# Substitutions in a nanobody designed against an ECF sigma factor

The target is RNA polymerase sigma-70 factor (ECF subfamily) from Longibaculum muris.

Target sequence: MKKDEIDLLYQKYYYSLFLFAFSLTHQKADAEDLVMNTFVKALLSFEDGNLKAWLYTVLKNEFYNMTKKKKYVYTQTEIHFDCFQSSDDVLKECIHEEHKRWLYKNIYQLPKIEREVILLSVQDDLSDVEISQILNISVNYMRVIRYRVKEKLRKLSIEEDYL

Starting nanobody, numbered sequentially rather than by an antibody scheme: QVQLQESGGGLVQAGGSLRLSCAASGRTDGIKYMGWFRQAPGKEREFVAAVDEDGYYLYYADSVKGRFTISRDNAKNTVFLQMNSLKPEDTAVYYCAGKLLIGVIFSPGNFDYWGKGTQVTVSS

Backbone model:
Amino acid sequence: MKKDEIDLLYQKYYYSLFLFAFSLTHQKADAEDLVMNTFVKALLSFEDGNLKAWLYTVLKNEFYNMTKKKKYVYTQTEIHFDCFQSSDDVLKECIHEEHKRWLYKNIYQLPKIEREVILLSVQDDLSDVEISQILNISVNYMRVIRYRVKEKLRKLSIEEDYL
Amino acid sequence: QVQLQESGGGLVQAGGSLRLSCAASGRTDGIKYMGWFRQAPGKEREFVAAVDEDGYYLYYADSVKGRFTISRDNAKNTVFLQMNSLKPEDTAVYYCAGKLLIGVIFSPGNFDYWGKGTQVTVSS
């Protein structure tokens, strides 16, 4: 992939990939590293196909490879100021619209599989098969989870509108 | 609603070891971190250790790193704190805590669920 092509794609995909990576790492710095490493691999290795599906697949595989090598051990001093931000602070950097930030805040409260399904489902260019392959689950199971999550979020939106 | 139940506290001589357990029950599938805080008499509740939902990220207070080990068994929704090389300064009530939101883990104010605590006393 050429450098000028990667710069345009970085601007297009960075924040969506970061929000997904942050749902995995729970830490801004590690999520930033995962996203950057994923784009470096795209520069070196991507040739054809659905780039967005490829980026999410590589990012998730990179995360699992990191966790297989060793557990990550941190002290309070090592992470006090640089590694942890609240999810509200992270969302303000990535999302300008308040209603969308509220939605993502609620997504982050979901169980892991539900978070992953819905974060991938909001992407324009990912098919049900591609989402299922990224997550290594059946298409039917992914669709059941997506329906359940959409119902949870719809109910929360209705309750918020009444208040 | 989540309930947290600590066990394994007690009296031990300096240099000894204890293992604390925390069993979580109820709607536990949304908990992003579980951890341990402690409170000595007349002091504020302070962070000891935490582990993320997958068990991949382990966090320790500087004062306990190398002596304490946190782990979790996700199948049983149980978190453990292995405490080795105990010092009289480790004497406190130890509380299990659970956090629903991704974010800062060092302040007790950021945790949503608490156990009732278990006493650890380290004699010299």
């Amino acid at each position: 992939m050429k450098k000028d092509e990667i710069d345009l794609l970085y601007q297009k995909y960075y924040y969506s990939l970061f929000l997904f990576a942050f749902s995995l790492t729970h830490q801004k710095a590690d999520a930033e590293d995962l996203v950057m490493n994923t784009f470096v691999k795209a520069l070196l290795s991507f040739e054809d196909g659905n780039l967005k599906a490829w980026l999410y697949t590589v990012l998730k595989n990179e995360f699992y490879n990191m966790t297989k090598k060793k557990k990550y051990v941190y002290t309070q001093t090592e992470i006090h100021f640089d590694c942890f931000q609240s999810s509200d602070d992270v969302l303000k950097e990535c999302i300008h619209e308040e209603h969308k930030r509220w939605l993502y805040k609620n997504i982050y409260q979901l169980p892991k599989i539900e978070r992953e399904v819905i974060l991938l489902s909001v992407q324009d260019d990912l098919s049900d098969v591609e989402i299922s392959q990224i997550l290594n689950i059946s298409v039917n199971y992914m669709r059941v989870i997506r329906y359940r999550v959409k119902e949870k979020l719809r109910k929360l939106s209705i309750e918020e509108d009444y208040l | 609603q989540v309930q947290l139940q600590e066990s394994g506290g007690g009296l031990v001589q300096a240099g000894g070891s204890l293992r604390l357990s925390c069993a979580a029950s109820g709607r536990t599938d949304g908990i992003k971190y579980m951890g341990w805080f402690r409170q000595a008499p007349g002091k504020e509740r302070e962070f000891v250790a935490a582990v993320d939902e997958d068990g991949y990220y382990l966090y320790y207070a500087d004062s306990v790193k190398g002596r304490f080990t946190i782990s979790r068994d996700n199948a049983k929704n149980t978190v453990f704190l292995q405490m080795n090389s105990l010092k009289p300064e480790d004497t406190a009530v130890y509380y299990c805590a659970g956090k629903l939101l991704i974010g800062v883990i060092f302040s007790p104010g950021n945790f949503d669920y608490w156990g009732k605590g278990t006493q650890v006393t380290v004699s010299s």

All structures and substitution effects here are computed predictions, not measurements.

Candidate 1. The binder with Y59→I is predicted to roughly match the incumbent, the best design so far, which remains the starting nanobody. In CDR2, Y59 hydrogen-bonds to target Q27 and lies against Y74, I79 and F84. The smaller isoleucine keeps only I79, while nearby CDR3 contacts rearrange. The tyrosine's hydrogen bond therefore appears dispensable.

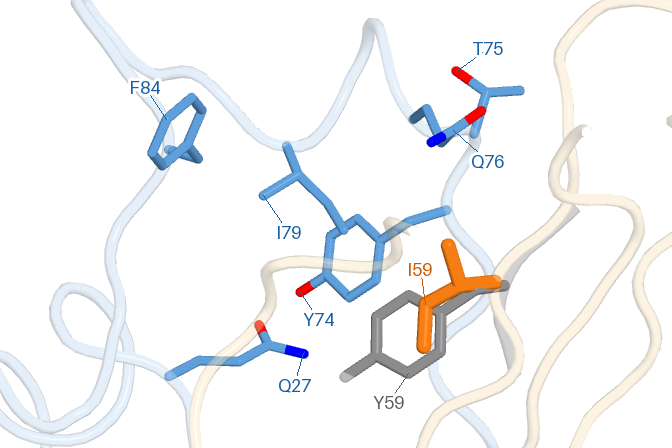
Y59→I near target Q27, Y74, I79 and F84, with the old side chain gray, the new one orange and target residues blue. Throughout, dashed lines are the polar contacts of just the one model drawn; the discussion ignores those that don't recur across predictions.

Candidate 2. With Y57→F, Y59→Q and I105→Y in place, predicted binding is much weaker than for the incumbent. Binder Y57 normally rests against target T25, Q27, Y72 and Y74 and hydrogen-bonds to D30, a bond phenylalanine cannot make. The other substitutions replace side chains that touch target F84. No reliable complex emerges, and the three effects cannot be separated.

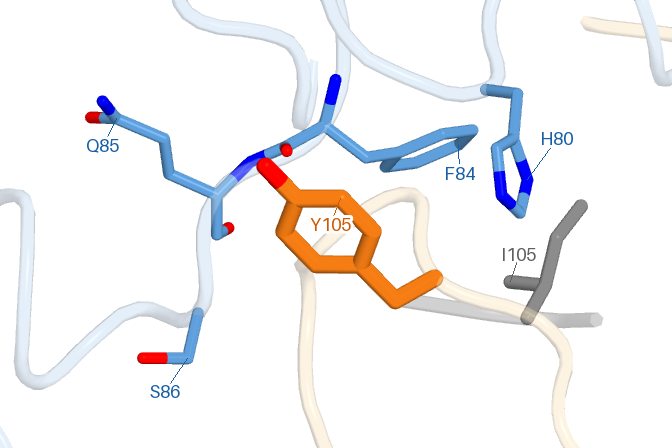
I105→Y beside target H80, F84, Q85 and S86, superimposed on the incumbent's pose.

Candidate 3. The pair I102→F and F106→L, both in CDR3, is predicted to strengthen the interaction. Binder F102 retains the isoleucine's contacts with target F22, H26 and Y108 and also reaches S23 and R115. Binder L106 keeps target Q76 and I79 but gives up F84. A broad ring plausibly suits the largely aromatic patch around position 102, although neither substitution is tested alone. Both are carried forward in the new incumbent.

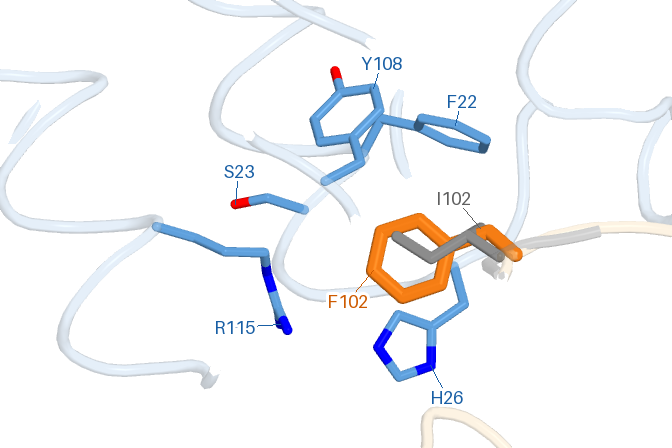
I102→F among target F22, S23, H26, Y108 and R115.

Candidate 4. When F102→K is applied, contact with the target should weaken sharply. The model no longer places the binder with confidence. Lysine removes the ring that lies against target F22, H26 and Y108, and would bring a positive charge near R115. Either consequence could explain the loss, and F102 stays.

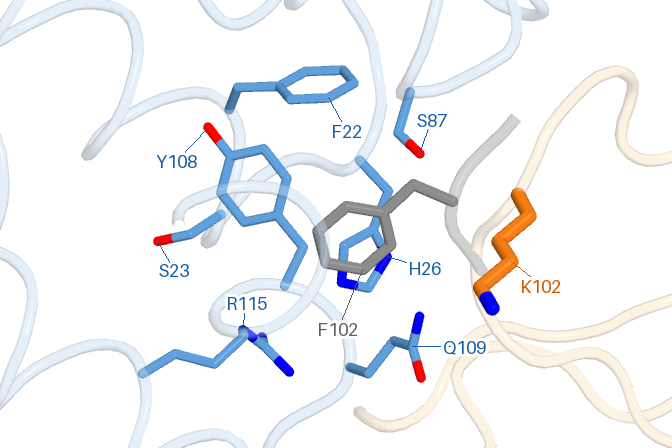
F102→K near target F22, H26, Y108 and R115, overlaid on the incumbent's pose.

Candidate 5. The binder with K32→F, L58→K and F102→P is predicted to fall far short of the incumbent. In CDR1, K32 donates hydrogen bonds to the backbone of target Y108, Q109 and L110, which a phenylalanine side chain cannot do. Lysine at 58 would sit beside target K71, and proline at 102 removes the ring while constraining CDR3. Without a dependable structure, each remains only a possible cause.

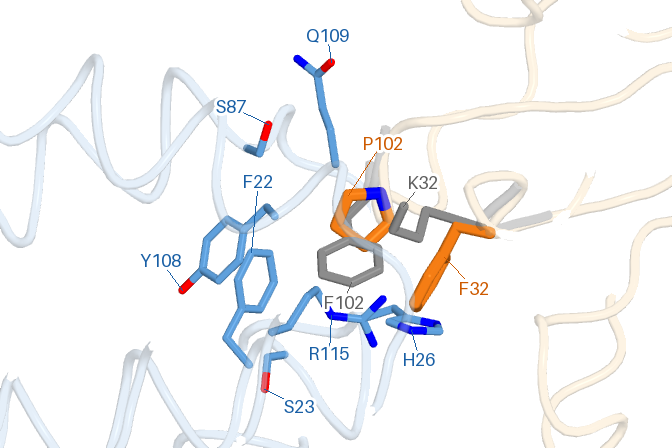
F102→P and K32→F on the incumbent's pose, with target F22, H26, Y108, Q109 and R115.

Candidate 6. With K32→N and L101→R in place, modelled binding is weaker than for the incumbent. Asparagine removes a positive charge near target R115, but here it only grazes the surface, and the lysine's hydrogen bonds to the target backbone disappear. Binder R101 touches target Q109 much as leucine does, while binder D29 loses target P111. The lost bonds may matter, but so may the new arginine near a basic surface. The pair is set aside.

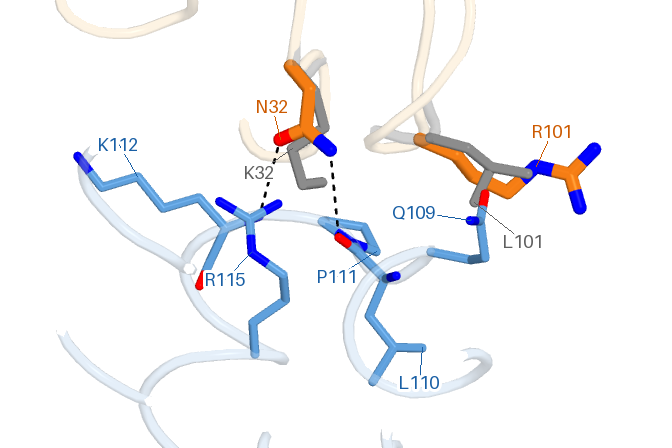
K32→N and L101→R near target Q109, L110, K112 and R115, with the old binder overlaid on the new pose.

Candidate 7. The substitution Y56→S leaves the predicted interaction essentially alone. Serine loses the ring's contact with target F63 but still touches T67 and keeps the main-chain hydrogen bond to Y72. In this pose, the backbone of binder position 56 seems to matter more than its ring. The incumbent keeps Y56.

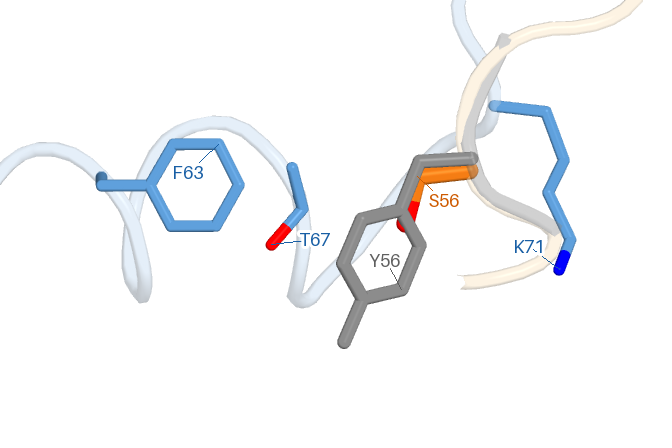
Y56→S beside target F63, T67 and K71.

Candidate 8. When D52→S and Y56→R are applied, contact with the target should weaken greatly. Binder D52 normally lies against target H26, and Y56 against F63 and T67. Since serine is tolerated at 56, losing the ring is an unlikely explanation by itself. A long, positive arginine may fit poorly there, or the aspartate may be needed; no credible pose is available to decide.

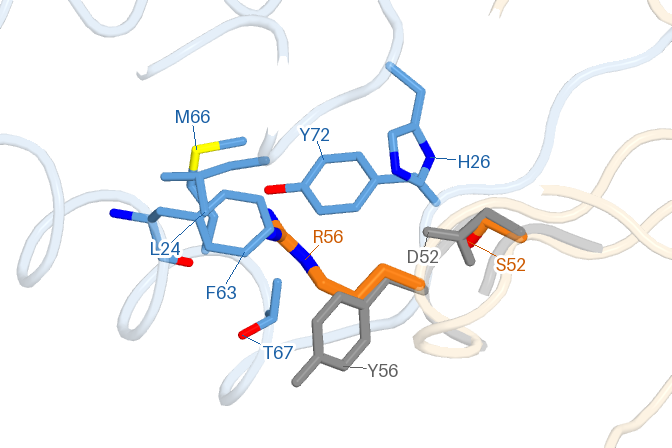
Y56→R and D52→S superimposed on the incumbent's pose, near target H26, F63, M66 and T67.

Candidate 9. The binder with Y57→N, L58→V and I105→M is expected to underperform the incumbent by a wide margin. Asparagine is probably too short to reproduce the tyrosine's packing and its bond to target D30. Binder L58 pairs its backbone with target Y72 and Y74, strand to strand. Valine generally suits strands, but its effect and that of methionine near target F84 are unknown, because the complex is not resolved.

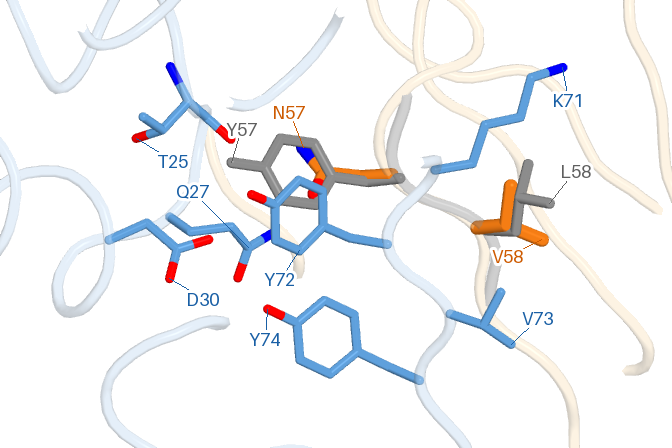
Y57→N and L58→V overlaid on the incumbent's pose, with target T25, D30, Y72, V73 and Y74.

Candidate 10. With D54→L, Y57→L and Y59→R in place, predicted binding is far weaker than for the incumbent. Leucine at 54 cannot form the aspartate's salt bridge with target K112, leucine at 57 cannot hydrogen-bond to target D30, and arginine at 59 brings charge toward target I79 and F84. The binder's placement becomes uncertain, and no single substitution can be blamed.

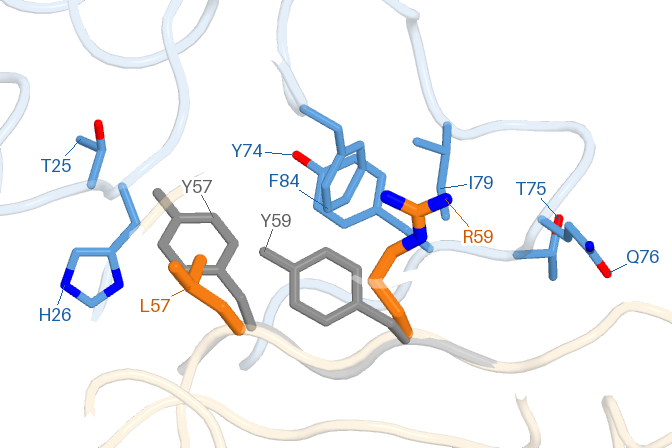
Y57→L and Y59→R on the incumbent's pose, near target T25, Y74, I79 and F84.

Candidate 11. Together, Y56→I, L58→G and F102→Y greatly weaken the predicted interaction. No trustworthy arrangement of the chains results. Glycine removes the leucine's packing on target K71 and V73 and may loosen the strand pairing. Isoleucine adds branching on the same binder strand, and tyrosine adds a hydroxyl near target F22 and Y108. This combination cannot show whether tyrosine alone is tolerated at 102.

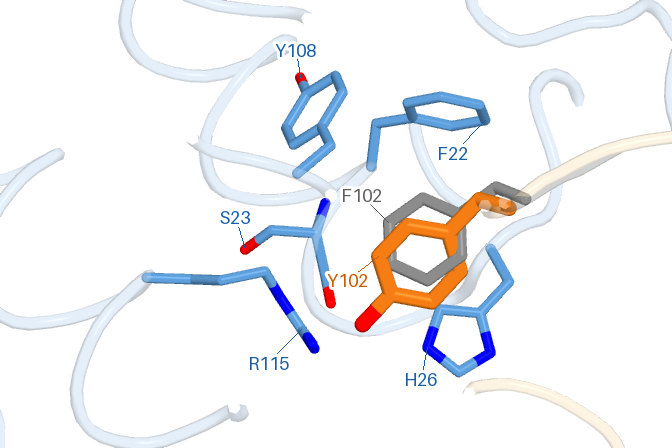
F102→Y among target F22, S23, H26, Y108 and R115, superimposed on the incumbent's pose.

Candidate 12. When Y57→V is applied, contact with the target should weaken drastically. This single substitution is enough to leave the model without a convincing complex. Valine has neither the ring that spans target T25, Y72 and Y74 nor the hydroxyl that reaches D30. Binder Y57 thus appears to be an anchor, consistent with candidates 2, 9 and 10, although the contributions of ring and hydroxyl remain unseparated.

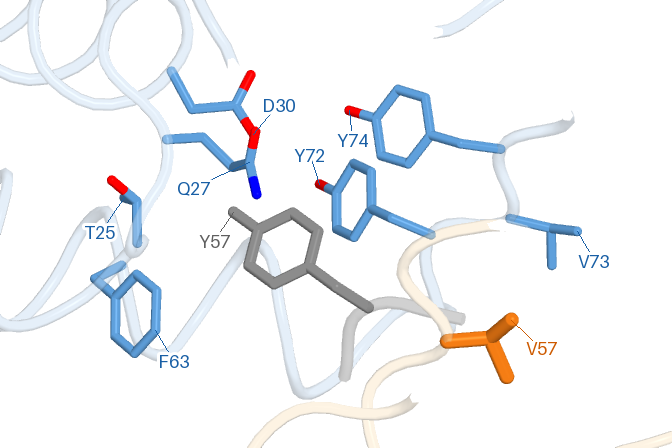
Y57→V overlaid on the incumbent's pose, with target T25, D30, Y72 and Y74.

Candidate 13. The binder with F102→T and G103→W is predicted to bind much less well than the incumbent. Threonine offers little surface to the aromatic patch. Binder G103 only skims target F84, Q85 and S86, but tryptophan could crowd that segment or prevent a loop conformation that needs glycine. Both explanations are tentative, since the pose is undetermined.

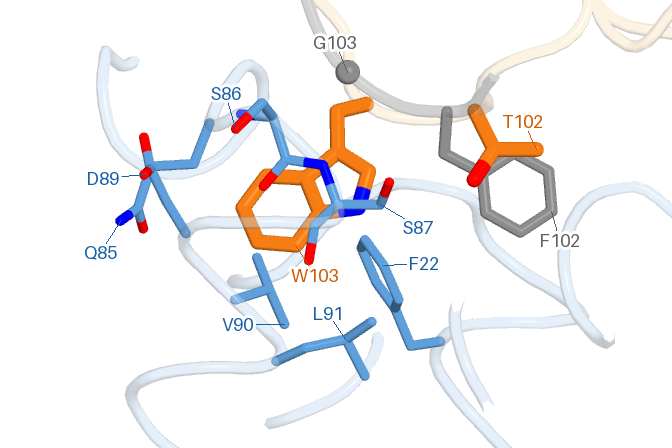
F102→T and G103→W on the incumbent's pose, near target F22, Q85, S86 and S87.

Candidate 14. With D52→E in place, modelled binding is about the same as for the incumbent. Glutamate keeps the negative charge and the contact with target H26, while binder V104 loses a contact with target F84. The extra methylene seems to be accommodated without benefit, and D52 stays.

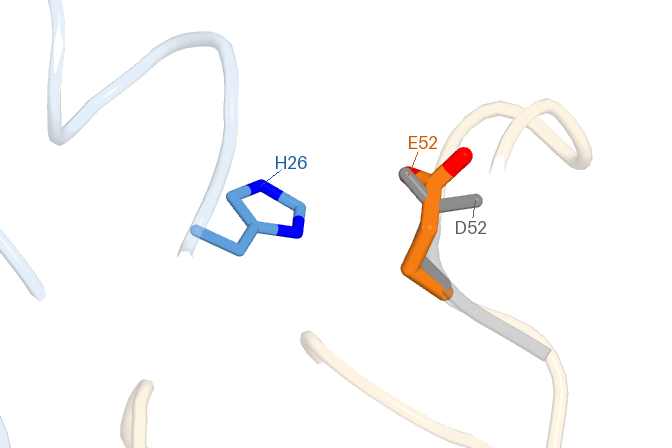
D52→E beside target H26.

Candidate 15. The combination of D29→F, G30→S and F102→I weakens the predicted interaction. In CDR1, F29 still lies against target P111 and S30 remains only marginally in touch with target Q109. Binder I102 gains a backbone hydrogen bond to target S87 but no longer reaches S23 or R115. The result fits a preference for a ring at 102, though the CDR1 substitutions may contribute. The incumbent is unchanged.

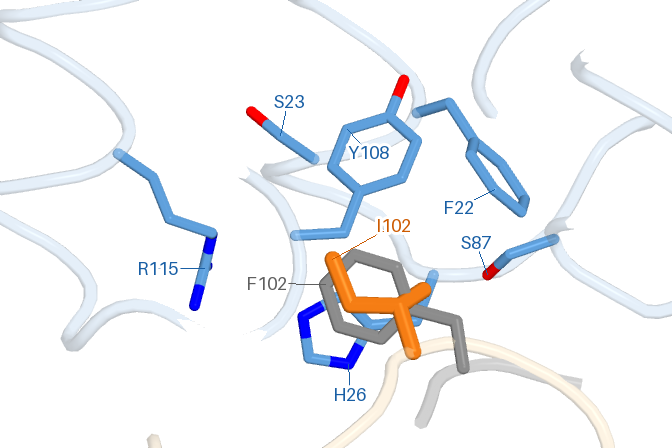
F102→I near target F22, S23, H26, S87, Y108 and R115.

Candidate 16. When K32→N, Y33→F and L100→S are applied, contact with the target should strengthen markedly. Binder N32 hydrogen-bonds to the backbone of target Q109 and L110 and also to R115, replacing a like-charge pairing. Binder F33 loses the tyrosine's bond to the backbone of target H26, and S100 stays peripheral. The surrounding interface shifts: binder D29 leaves target P111 to hydrogen-bond with Y141, while binder E53 loses its bonds to target H26 and R115. Because K32→N also occurs in the weaker candidate 6, any benefit from it probably depends on its neighbors. All three substitutions enter the new incumbent.

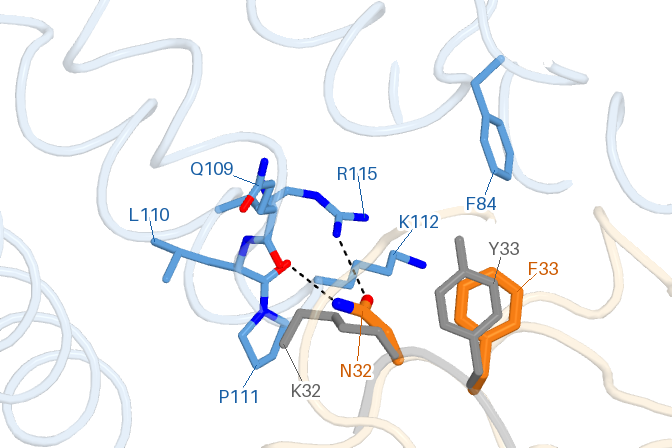
K32→N and Y33→F with target F84, Q109, L110 and R115, the old binder overlaid on the new pose.

Candidate 17. The binder with F102→W is predicted to outbind the incumbent. In the shifted interface, F102 lies against target H26, F84 and Q109 and shares a main-chain hydrogen bond with Q109. Tryptophan gives up F84, keeps the rest and adds a hydrogen bond to H26. Its indole offers both a flat surface and an NH donor, which plausibly explains the gain. W102 is retained.

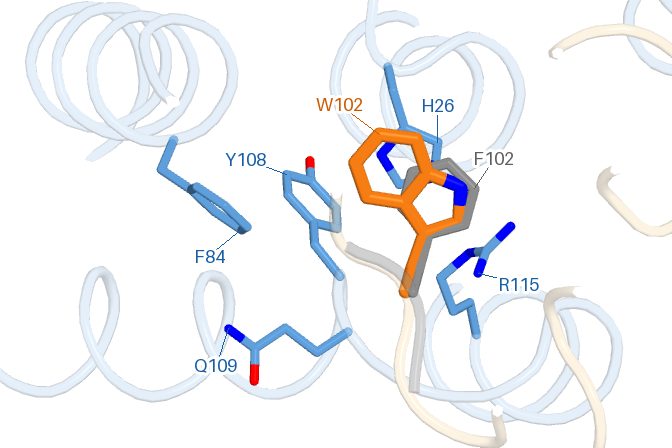
F102→W among target H26, F84, Y108, Q109 and R115.

Candidate 17 is the best design overall, with a confidently modelled interface and much stronger predicted binding than the starting nanobody. It carries K32→N, Y33→F, L100→S, I102→W and F106→L.

Final sequence: QVQLQESGGGLVQAGGSLRLSCAASGRTDGINFMGWFRQAPGKEREFVAAVDEDGYYLYYADSVKGRFTISRDNAKNTVFLQMNSLKPEDTAVYYCAGKSLWGVILSPGNFDYWGKGTQVTVSS

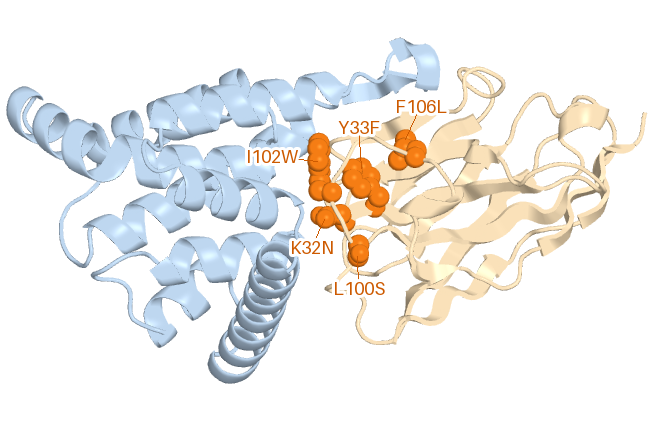
The final complex, with the target pale blue, the binder pale orange and side chains that differ from the start as orange spheres.

Against this target, the predictions favor a binder that pairs its backbone with target Y72, Y74 and Q76, here through positions 56, 58 and 60. Tyrosine is preferred at binder 57, where it finally packs on target T25, H26, Y72 and Y74 and hydrogen-bonds to Q27 and the T25 backbone. Binder 56 tolerates serine and 59 tolerates isoleucine in the earlier pose, although Y56 supplies the bond to target D30 in the final one.

At binder 102 the predictions favor a large aromatic side chain, with tryptophan best among those tried. Around the target's basic surface they favor neutral polar or acidic partners: binder N32, accompanied by F33 and S100, meets target R115, while binder D54 and D29 form salt bridges with target K112 and R148. Nonpolar binder residues at 104 and 106 cover target I79, and framework D62 hydrogen-bonds to target T75 and T77, though these roles are not tested singly.

The clearest substitutions to avoid are valine at binder 57 and lysine at 102. Other replacements of Y57, glycine at 58, bulk at 103 and added positive charge in CDR2 also warrant caution, but their predicted losses come only from combinations.